# Reading a minibinder's interface with an MmcQ/YjbR protein

The target is an MmcQ/YjbR family DNA-binding protein from Actinomycetes.

Target sequence: MVTGDDVREIVSGLPRAYEALVRDRAKFRVGRIVFLSLSPDETVMGFGYPKEEREALVAGEPDKFMMPIPSDMRYQWVRARLSALDYEELRELIVDSWRMCVPKKVWAEYLEKNPS

Starting binder: SELLEKLLDLVDEEGYISPEKVEKVSKNPDYLIIAVTFLEELRKGATFAEAVDAAQKALPGMTPLQIVDAVQDIFVAQFDEEVEDYLEELKNQ

Predicted structure:
Amino acid sequence: MVTGDDVREIVSGLPRAYEALVRDRAKFRVGRIVFLSLSPDETVMGFGYPKEEREALVAGEPDKFMMPIPSDMRYQWVRARLSALDYEELRELIVDSWRMCVPKKVWAEYLEKNPS
Amino acid sequence: SELLEKLLDLVDEEGYISPEKVEKVSKNPDYLIIAVTFLEELRKGATFAEAVDAAQKALPGMTPLQIVDAVQDIFVAQFDEEVEDYLEELKNQ
């Protein structure tokens, strides 16, 4: 079972990424973009995901993924239950969300130094 | 076009827009203007509201809500809580 500590470990290795505590929860940003968030009890992770694909993702694995809360439906966003993820899945979700927020040179260099 | 070249330079420097989304943006003149305007304003440290105002001046036929909707279709992930505050202010007008 993965935790918020695993999330922070992974994010700490991502160029330009940083954590901010906003009200009652952790948010992870690149500049002004929030690419990852944790629920206050750190059991649910929100992350960037294409709006066009998220319904299929949720329908395919509804025990693992959830649609965003109503106020987040407008964003390219989806949620996952940390208890349903293993570490490799967690890393893939985080890195994929982050790479969409940074220039290709940045994420390509990261992936070259950190092969899966 | 000059705007497309500018967009590509801004994305190469700042990111925030996926390669697939850049293609869609390049085919929509309004999206192209919004993307370039937002990247320039955010780079300067403008607030979200200031960036919306700049885009509206460039596209006077669009409402602030239409610009926000386009921004969220163009950019991956979320902007900070500034978007929620801005949308709440619009509801109260």
């Amino acid at each position: 079972m993965v935790t918020g500590d695993d999330v922070r470990e992974i994010v700490s290795g991502l160029p330009r990424a940083y954590e901010a505590l906003v009200r009652d929860r952790a948010k992870f940003r690149v500049g002004r973009i929030v690419f990852l968030s944790l629920s206050p009890d750190e059991t649910v992770m929100g992350f960037g995901y294409p709006k066009e694909e998220r319904e299929a993702l949720v329908a395919g694995e509804p025990d693992k993924f959830m649609m965003p809360i109503p106020s987040d439906m407008r964003y390219q966003w989806v949620r996952a239950r940390l208890s349903a993820l293993d570490y490799e899945e967690l890393r893939e979700l985080i890195v994929d969300s982050w790479r969409m927020c940074v220039p290709k040179k940045v994420w390509a260099e990261y992936l070259e130094k950190n092969p899966s | 076009s000059e705007l497309l070249e500018k967009l590509l330079d801004l994305v190469d420097e700042e990111g925030y827009i996926s390669p697939e989304k850049v293609e869609k943006v390049s085919k929509n003149p309004d999206y192209l203007i919004i993307a370039v305007t937002f990247l320039e304003e955010l780079r300067k440290g403008a607030t979200f509201a200031e960036a919306v105002d700049a885009a509206q001046k460039a596209l006077p036929g669009m409402t602030p809500l239409q610009i926000v909707d386009a921004v969220q279709d163009i950019f991956v992930a979320q902007f900070d809580e500034e978007v929620e505050d801005y949308l709440e202010e619009l509801k109260n007008q």

All structures and effects on binding here are a prediction model's presumably reasonable guesses, not measurements.

## Trial 1: E81A

Binder Glu81, in helix 6, forms a salt bridge with target Arg29. With alanine there, the design scores far below the start, which remains the incumbent, or best design so far. No reliable binding arrangement emerges, suggesting that the lost charge pair helps anchor the helix.

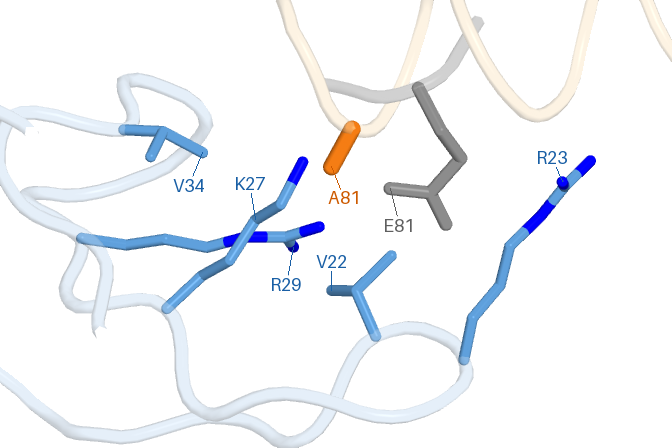
E81A near target Lys27 and Arg29, with the old side chain gray, the new one orange and target residues blue. The close-ups each come from a single predicted structure, whose polar contacts are dashed; the description keeps to bonds found in a majority of the models.

## Trial 2: G45Q

Gly45 sits in a binder loop, just grazing target Arg32. Glutamine brings a large predicted loss and leaves the binder's placement uncertain. The loop may need glycine's unusual backbone freedom, or lack room for a side chain.

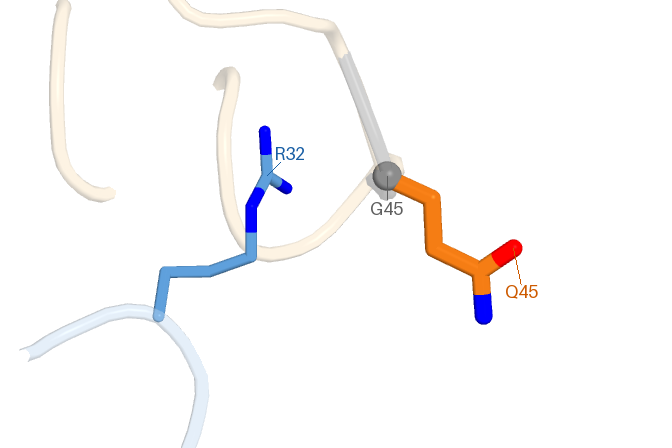
G45Q overlaid on the earlier pose, beside target Arg32.

## Trial 3: V11M+E14D

In binder helix 1, Val11 and Glu14 both brush target Pro103, and the glutamate also skims target Arg16 and Cys101. The pair is disfavored by the calculation. The complex is poorly defined, and such faint contacts do not explain the loss or single out either substitution.

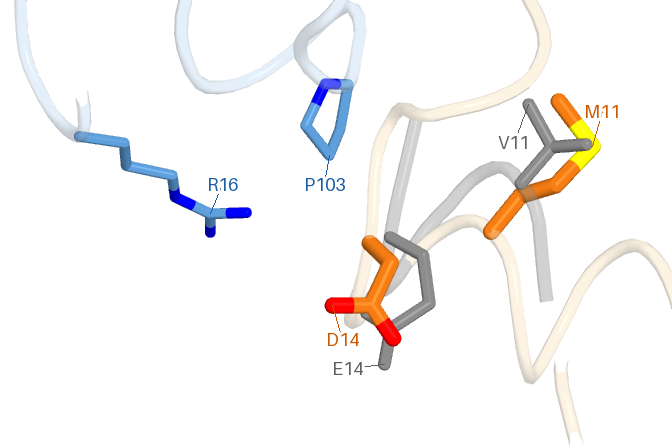
V11M+E14D near target Arg16 and Pro103.

## Trial 4: E82S

Serine replaces binder Glu82, the helix 6 salt-bridge partner of target Arg32. This is expected to hurt badly. The model cannot place the variant with confidence, plausibly because a short, neutral side chain cannot hold the arginine as glutamate does.

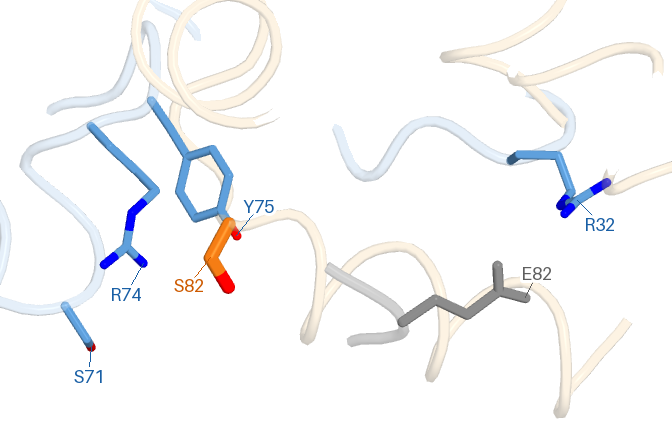
E82S overlaid on the earlier pose, with target Arg32, Arg74 and Tyr75.

## Trial 5: V83I

Binder Val83, also in helix 6, rests against target Tyr75. Isoleucine adds just one carbon, and the result is a far poorer predicted binder. With no dependable pose to inspect, crowding against the aromatic ring is only a guess.

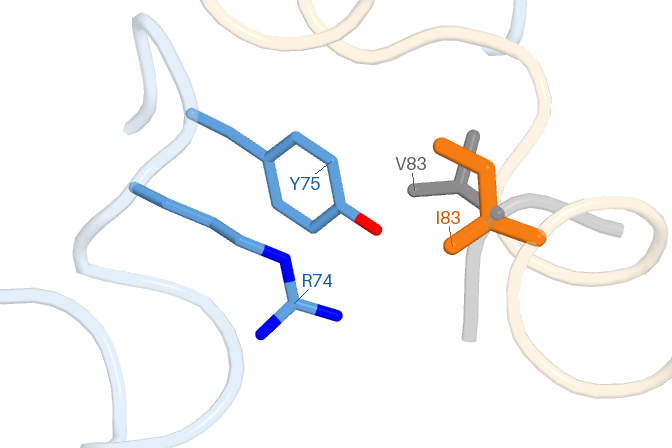
V83I beside target Arg74 and Tyr75.

## Trial 6: Q78Y

Binder Gln78, in the loop before helix 6, shares a backbone hydrogen bond with target Val34 and lies against target Tyr75 and Trp77. Tyrosine scores above the start, making this variant the incumbent.

It keeps those contacts, and its ring probably suits the aromatic neighbors better. That apparently outweighs losing binder Lys21's salt bridge to target Glu52 and binder Glu84's hydrogen bond to target Tyr75.

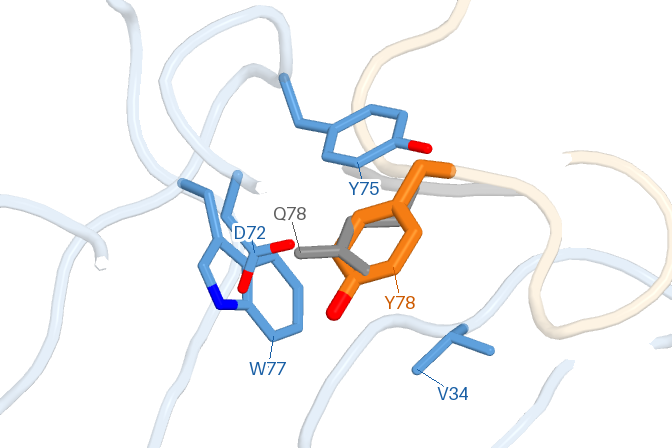
Q78Y among target Val34, Tyr75 and Trp77.

## Trial 7: V76S

In the same binder loop, Val76 nestles against target Met100 and Cys101. The calculation strongly disfavors serine and finds no convincing docking position. A small, polar side chain likely covers this greasy patch poorly.

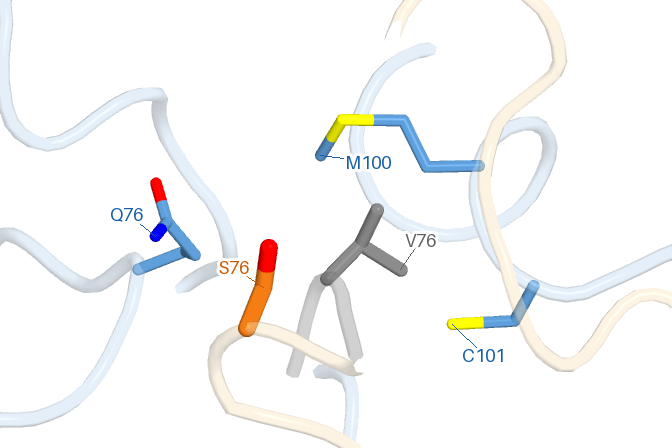
V76S overlaid on the earlier pose, with target Gln76, Met100 and Cys101.

## Trial 8: A77P

The binder's next loop residue, Ala77, lightly contacts target Ile33, Val34, Phe35, Tyr75, Trp77 and Cys101. Proline gives a predicted loss.

It presses more closely against most of these and reaches target Gly48, but binder Asp80 loses its salt bridge to target Arg29. Proline's rigid ring and missing backbone NH may cost more than the extra packing returns.

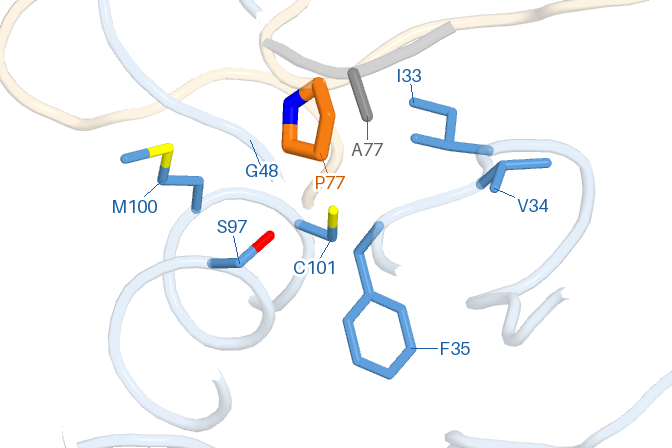
A77P among target Ile33, Val34, Phe35, Gly48 and Cys101.

## Trial 9: D12E+Q72G

Binder Asp12, in helix 1, grazes target Pro103, while binder Gln72, in helix 5, leans on target Arg74 and Tyr75. Together the substitutions are expected to help, and both join Q78Y in the incumbent.

Binder Glu12 stays peripheral. Binder Gly72 and Asp73 gain backbone hydrogen bonds to target Gln76, and binder Lys21 regains its bridge to target Glu52. Removing a side chain may let helix 5 settle closer, though neither substitution is tested alone.

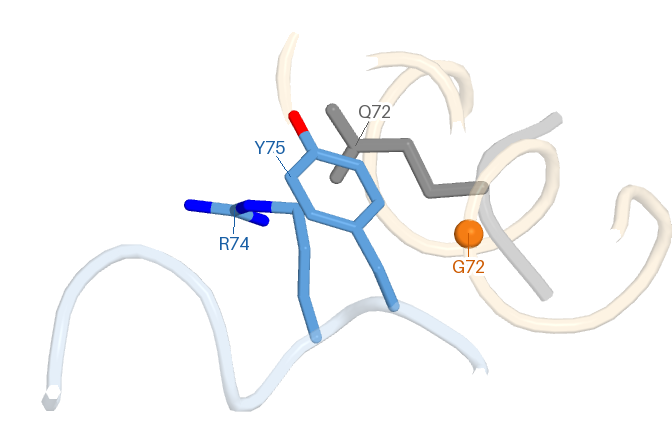
Q72G beside target Arg74 and Tyr75.

## Trial 10: G15M+A77W

Both positions lie in binder loops: Gly15 skims target Cys101, Val102 and Pro103, and Ala77 now sits against target Trp77. The variant scores far below the incumbent.

The methionine packs against target Val102 and Pro103, but the new tryptophan makes only glancing contact. Binder Tyr16 loses its packing with target Val30 and its backbone hydrogen bond to target Cys101. Either bulky addition could be prying the interface apart.

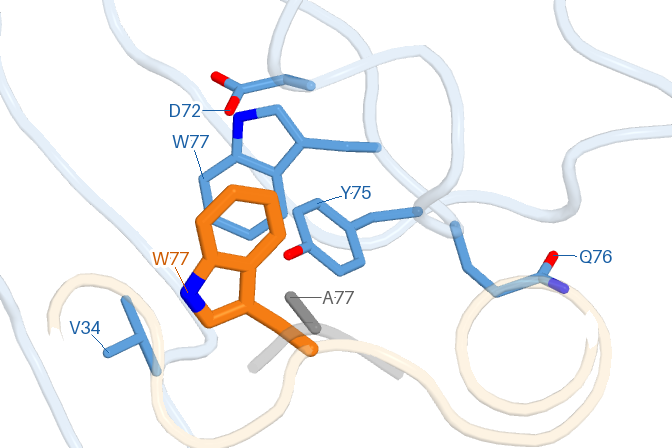
A77W with target Val34, Tyr75 and Trp77.

## Trial 11: D73L+Y78E

Binder Asp73, in helix 5, forms a salt bridge with target Lys51, while binder Tyr78 now rests on target Ile33. Replacing both produces a large predicted loss.

Leucine still touches the lysine but cannot pair with its charge. Glutamate gains a bridge to target Lys27 and a backbone bond to target Val34, yet sits near the negative target Asp72. Lost attraction, new repulsion or the missing ring could each contribute.

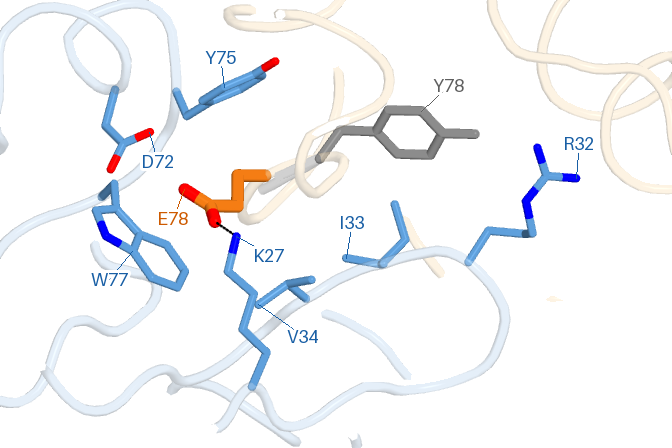
Y78E among target Lys27, Ile33, Val34 and Asp72.

## Trial 12: Y16Q+Y78L

Binder loop residue Tyr16 covers target Val30, Gly31 and Ile33 and bonds backbone to backbone with target Cys101. Binder Tyr78 meets the same isoleucine. The double substitution makes a much poorer predicted binder, with no trustworthy placement. Removing both rings probably strips away hydrophobic packing, though their shares cannot be separated.

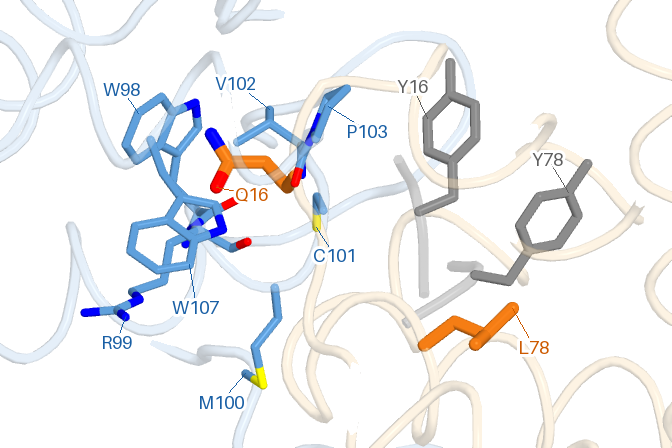
Y16Q+Y78L overlaid on the earlier pose, with target Met100, Cys101, Val102 and Pro103.

## Trial 13: L42E+F79W

Binder Leu42, in helix 3, lies along target Arg32, and binder loop residue Phe79 just reaches target Val34. The pair scores about level with the incumbent and is not kept.

Both new side chains contact target Arg32, and the tryptophan adds a backbone hydrogen bond to it. The substitutions may each be neutral, or they may cancel.

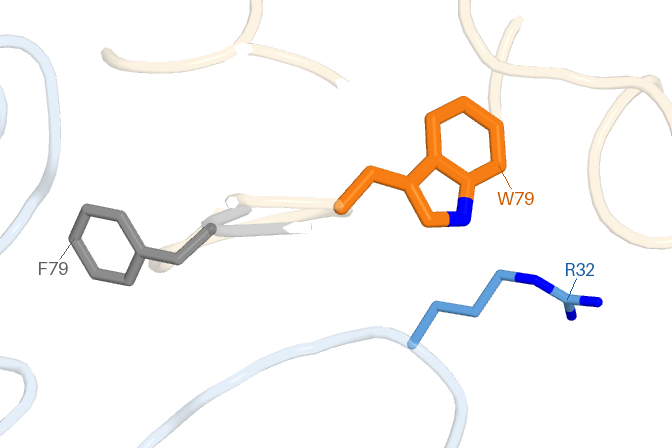
F79W beside target Arg32, with the old binder overlaid on the new pose.

## Trial 14: E14P

Binder Glu14, at the end of helix 1, has only faint contact with target Arg16, Cys101 and Pro103. Proline is expected to hurt greatly.

It finds no consistent partner, binder Tyr16 loses its backbone bond to target Cys101, and binder Ser18 stops packing against target Met100. Proline likely distorts the helix end and displaces the following loop.

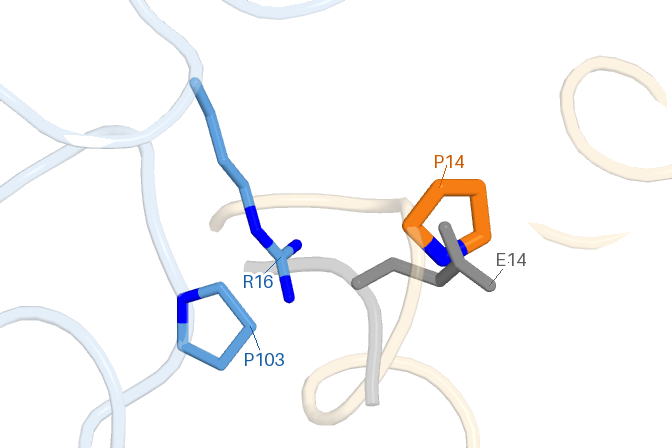
E14P near target Arg16 and Pro103.

## Trial 15: F79L

Binder Phe79, with its marginal contact to target Val34, now changes alone. Leucine is favored by the calculation and enters the incumbent.

It fits against target Arg29 and Arg32 and shares a backbone hydrogen bond with the latter, to which binder Tyr78 also gains a hydrogen bond. Tryptophan makes the same backbone bond without a net gain, albeit alongside L42E, so leucine's smaller, branched shape may be what matters.

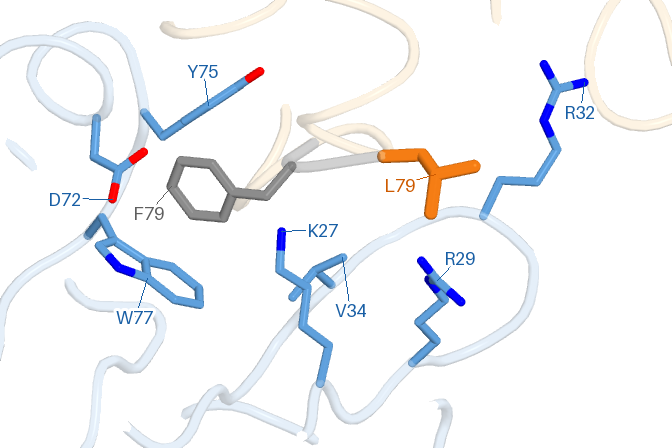
F79L among target Arg29, Arg32 and Val34.

## Trial 16: G15W+F75L

Binder Gly15 lightly touches target Cys101 through Pro103, and binder Phe75, in the loop after helix 5, leans on target Ile33. The predicted loss from this pair is large.

Tryptophan packs along glycine's former neighbors, while leucine only brushes the isoleucine. Binder Tyr16 loses its packing with target Val30 and Gly31 and its bond to target Cys101. This echo of trial 10 suggests that bulk at binder position 15 dislodges the tyrosine, although neither trial isolates it.

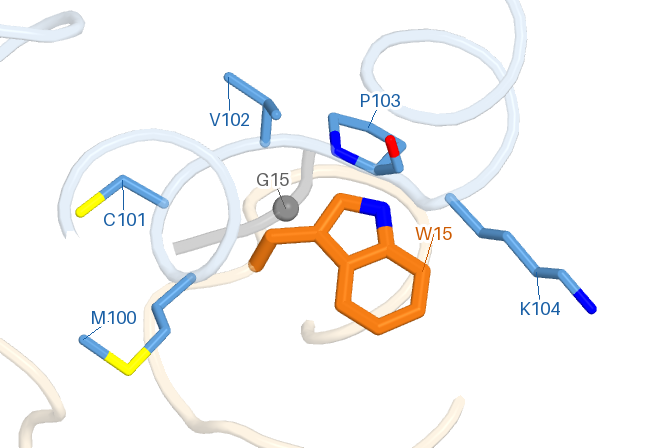
G15W beside target Cys101, Val102 and Pro103.

## Trial 17: Y16N

Asparagine replaces binder Tyr16, which spans target Val30, Gly31 and Ile33. The variant scores far below the incumbent.

The backbone bond to target Cys101 survives, but this residue's packing shrinks to target Ile33, and binder Ser18 loses its backbone bond to target Met100. The broad ring appears to seat this loop in a way that a small amide cannot.

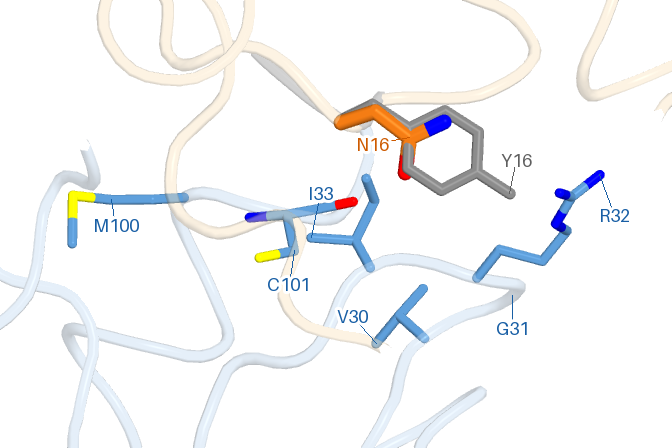
Y16N among target Val30, Gly31, Ile33 and Cys101.

## What this target wants

The best design carries D12E+Q72G+Q78Y+F79L. It is a far better predicted binder than the start, with a confidently modelled interface.

Final binder: SELLEKLLDLVEEEGYISPEKVEKVSKNPDYLIIAVTFLEELRKGATFAEAVDAAQKALPGMTPLQIVDAVGDIFVAYLDEEVEDYLEELKNQ

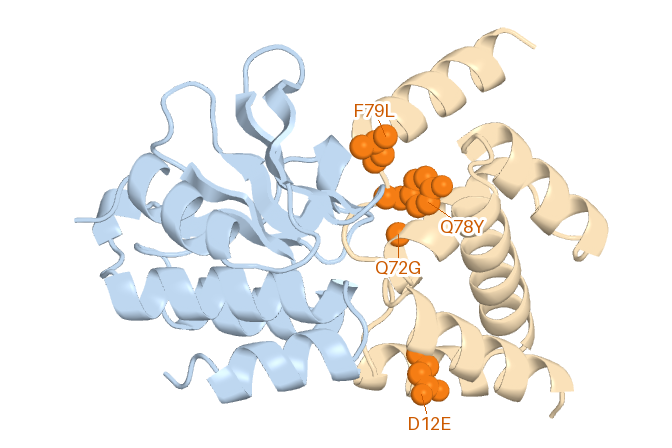
The final complex, with the target pale blue, the binder pale orange and side chains that differ from the start as orange spheres.

The predictions favor a binder whose loops combine backbone hydrogen bonds with closely fitted hydrophobic side chains. In one loop, aromatic Tyr16 covers target Val30, Gly31 and Ile33, apparently helped by a tiny glycine before it. In the other, binder Val76 supplies a nonpolar surface for target Met100 and Cys101, small binder Ala77 pairs with the backbone of target Val34, aromatic binder Tyr78 meets target Ile33, and binder Leu79 lies along target Arg29 and Arg32.

Around these loops, the calculation favors complementary charges. Binder Glu81 pairs with target Lys27 and Arg29, and binder Glu82 with target Arg32. Binder Asp73, facing target Lys51, and its neighbor Gly72 also look useful, though that evidence comes from paired substitutions.

The predictions disfavor removing those acids or putting small polar residues at binder positions 16 and 76. They also argue against proline at binder positions 14 and 77, and against added bulk at 45, 83 and probably 15. Extra local packing is not expected to help when it unseats the loops' backbone pairing with the target.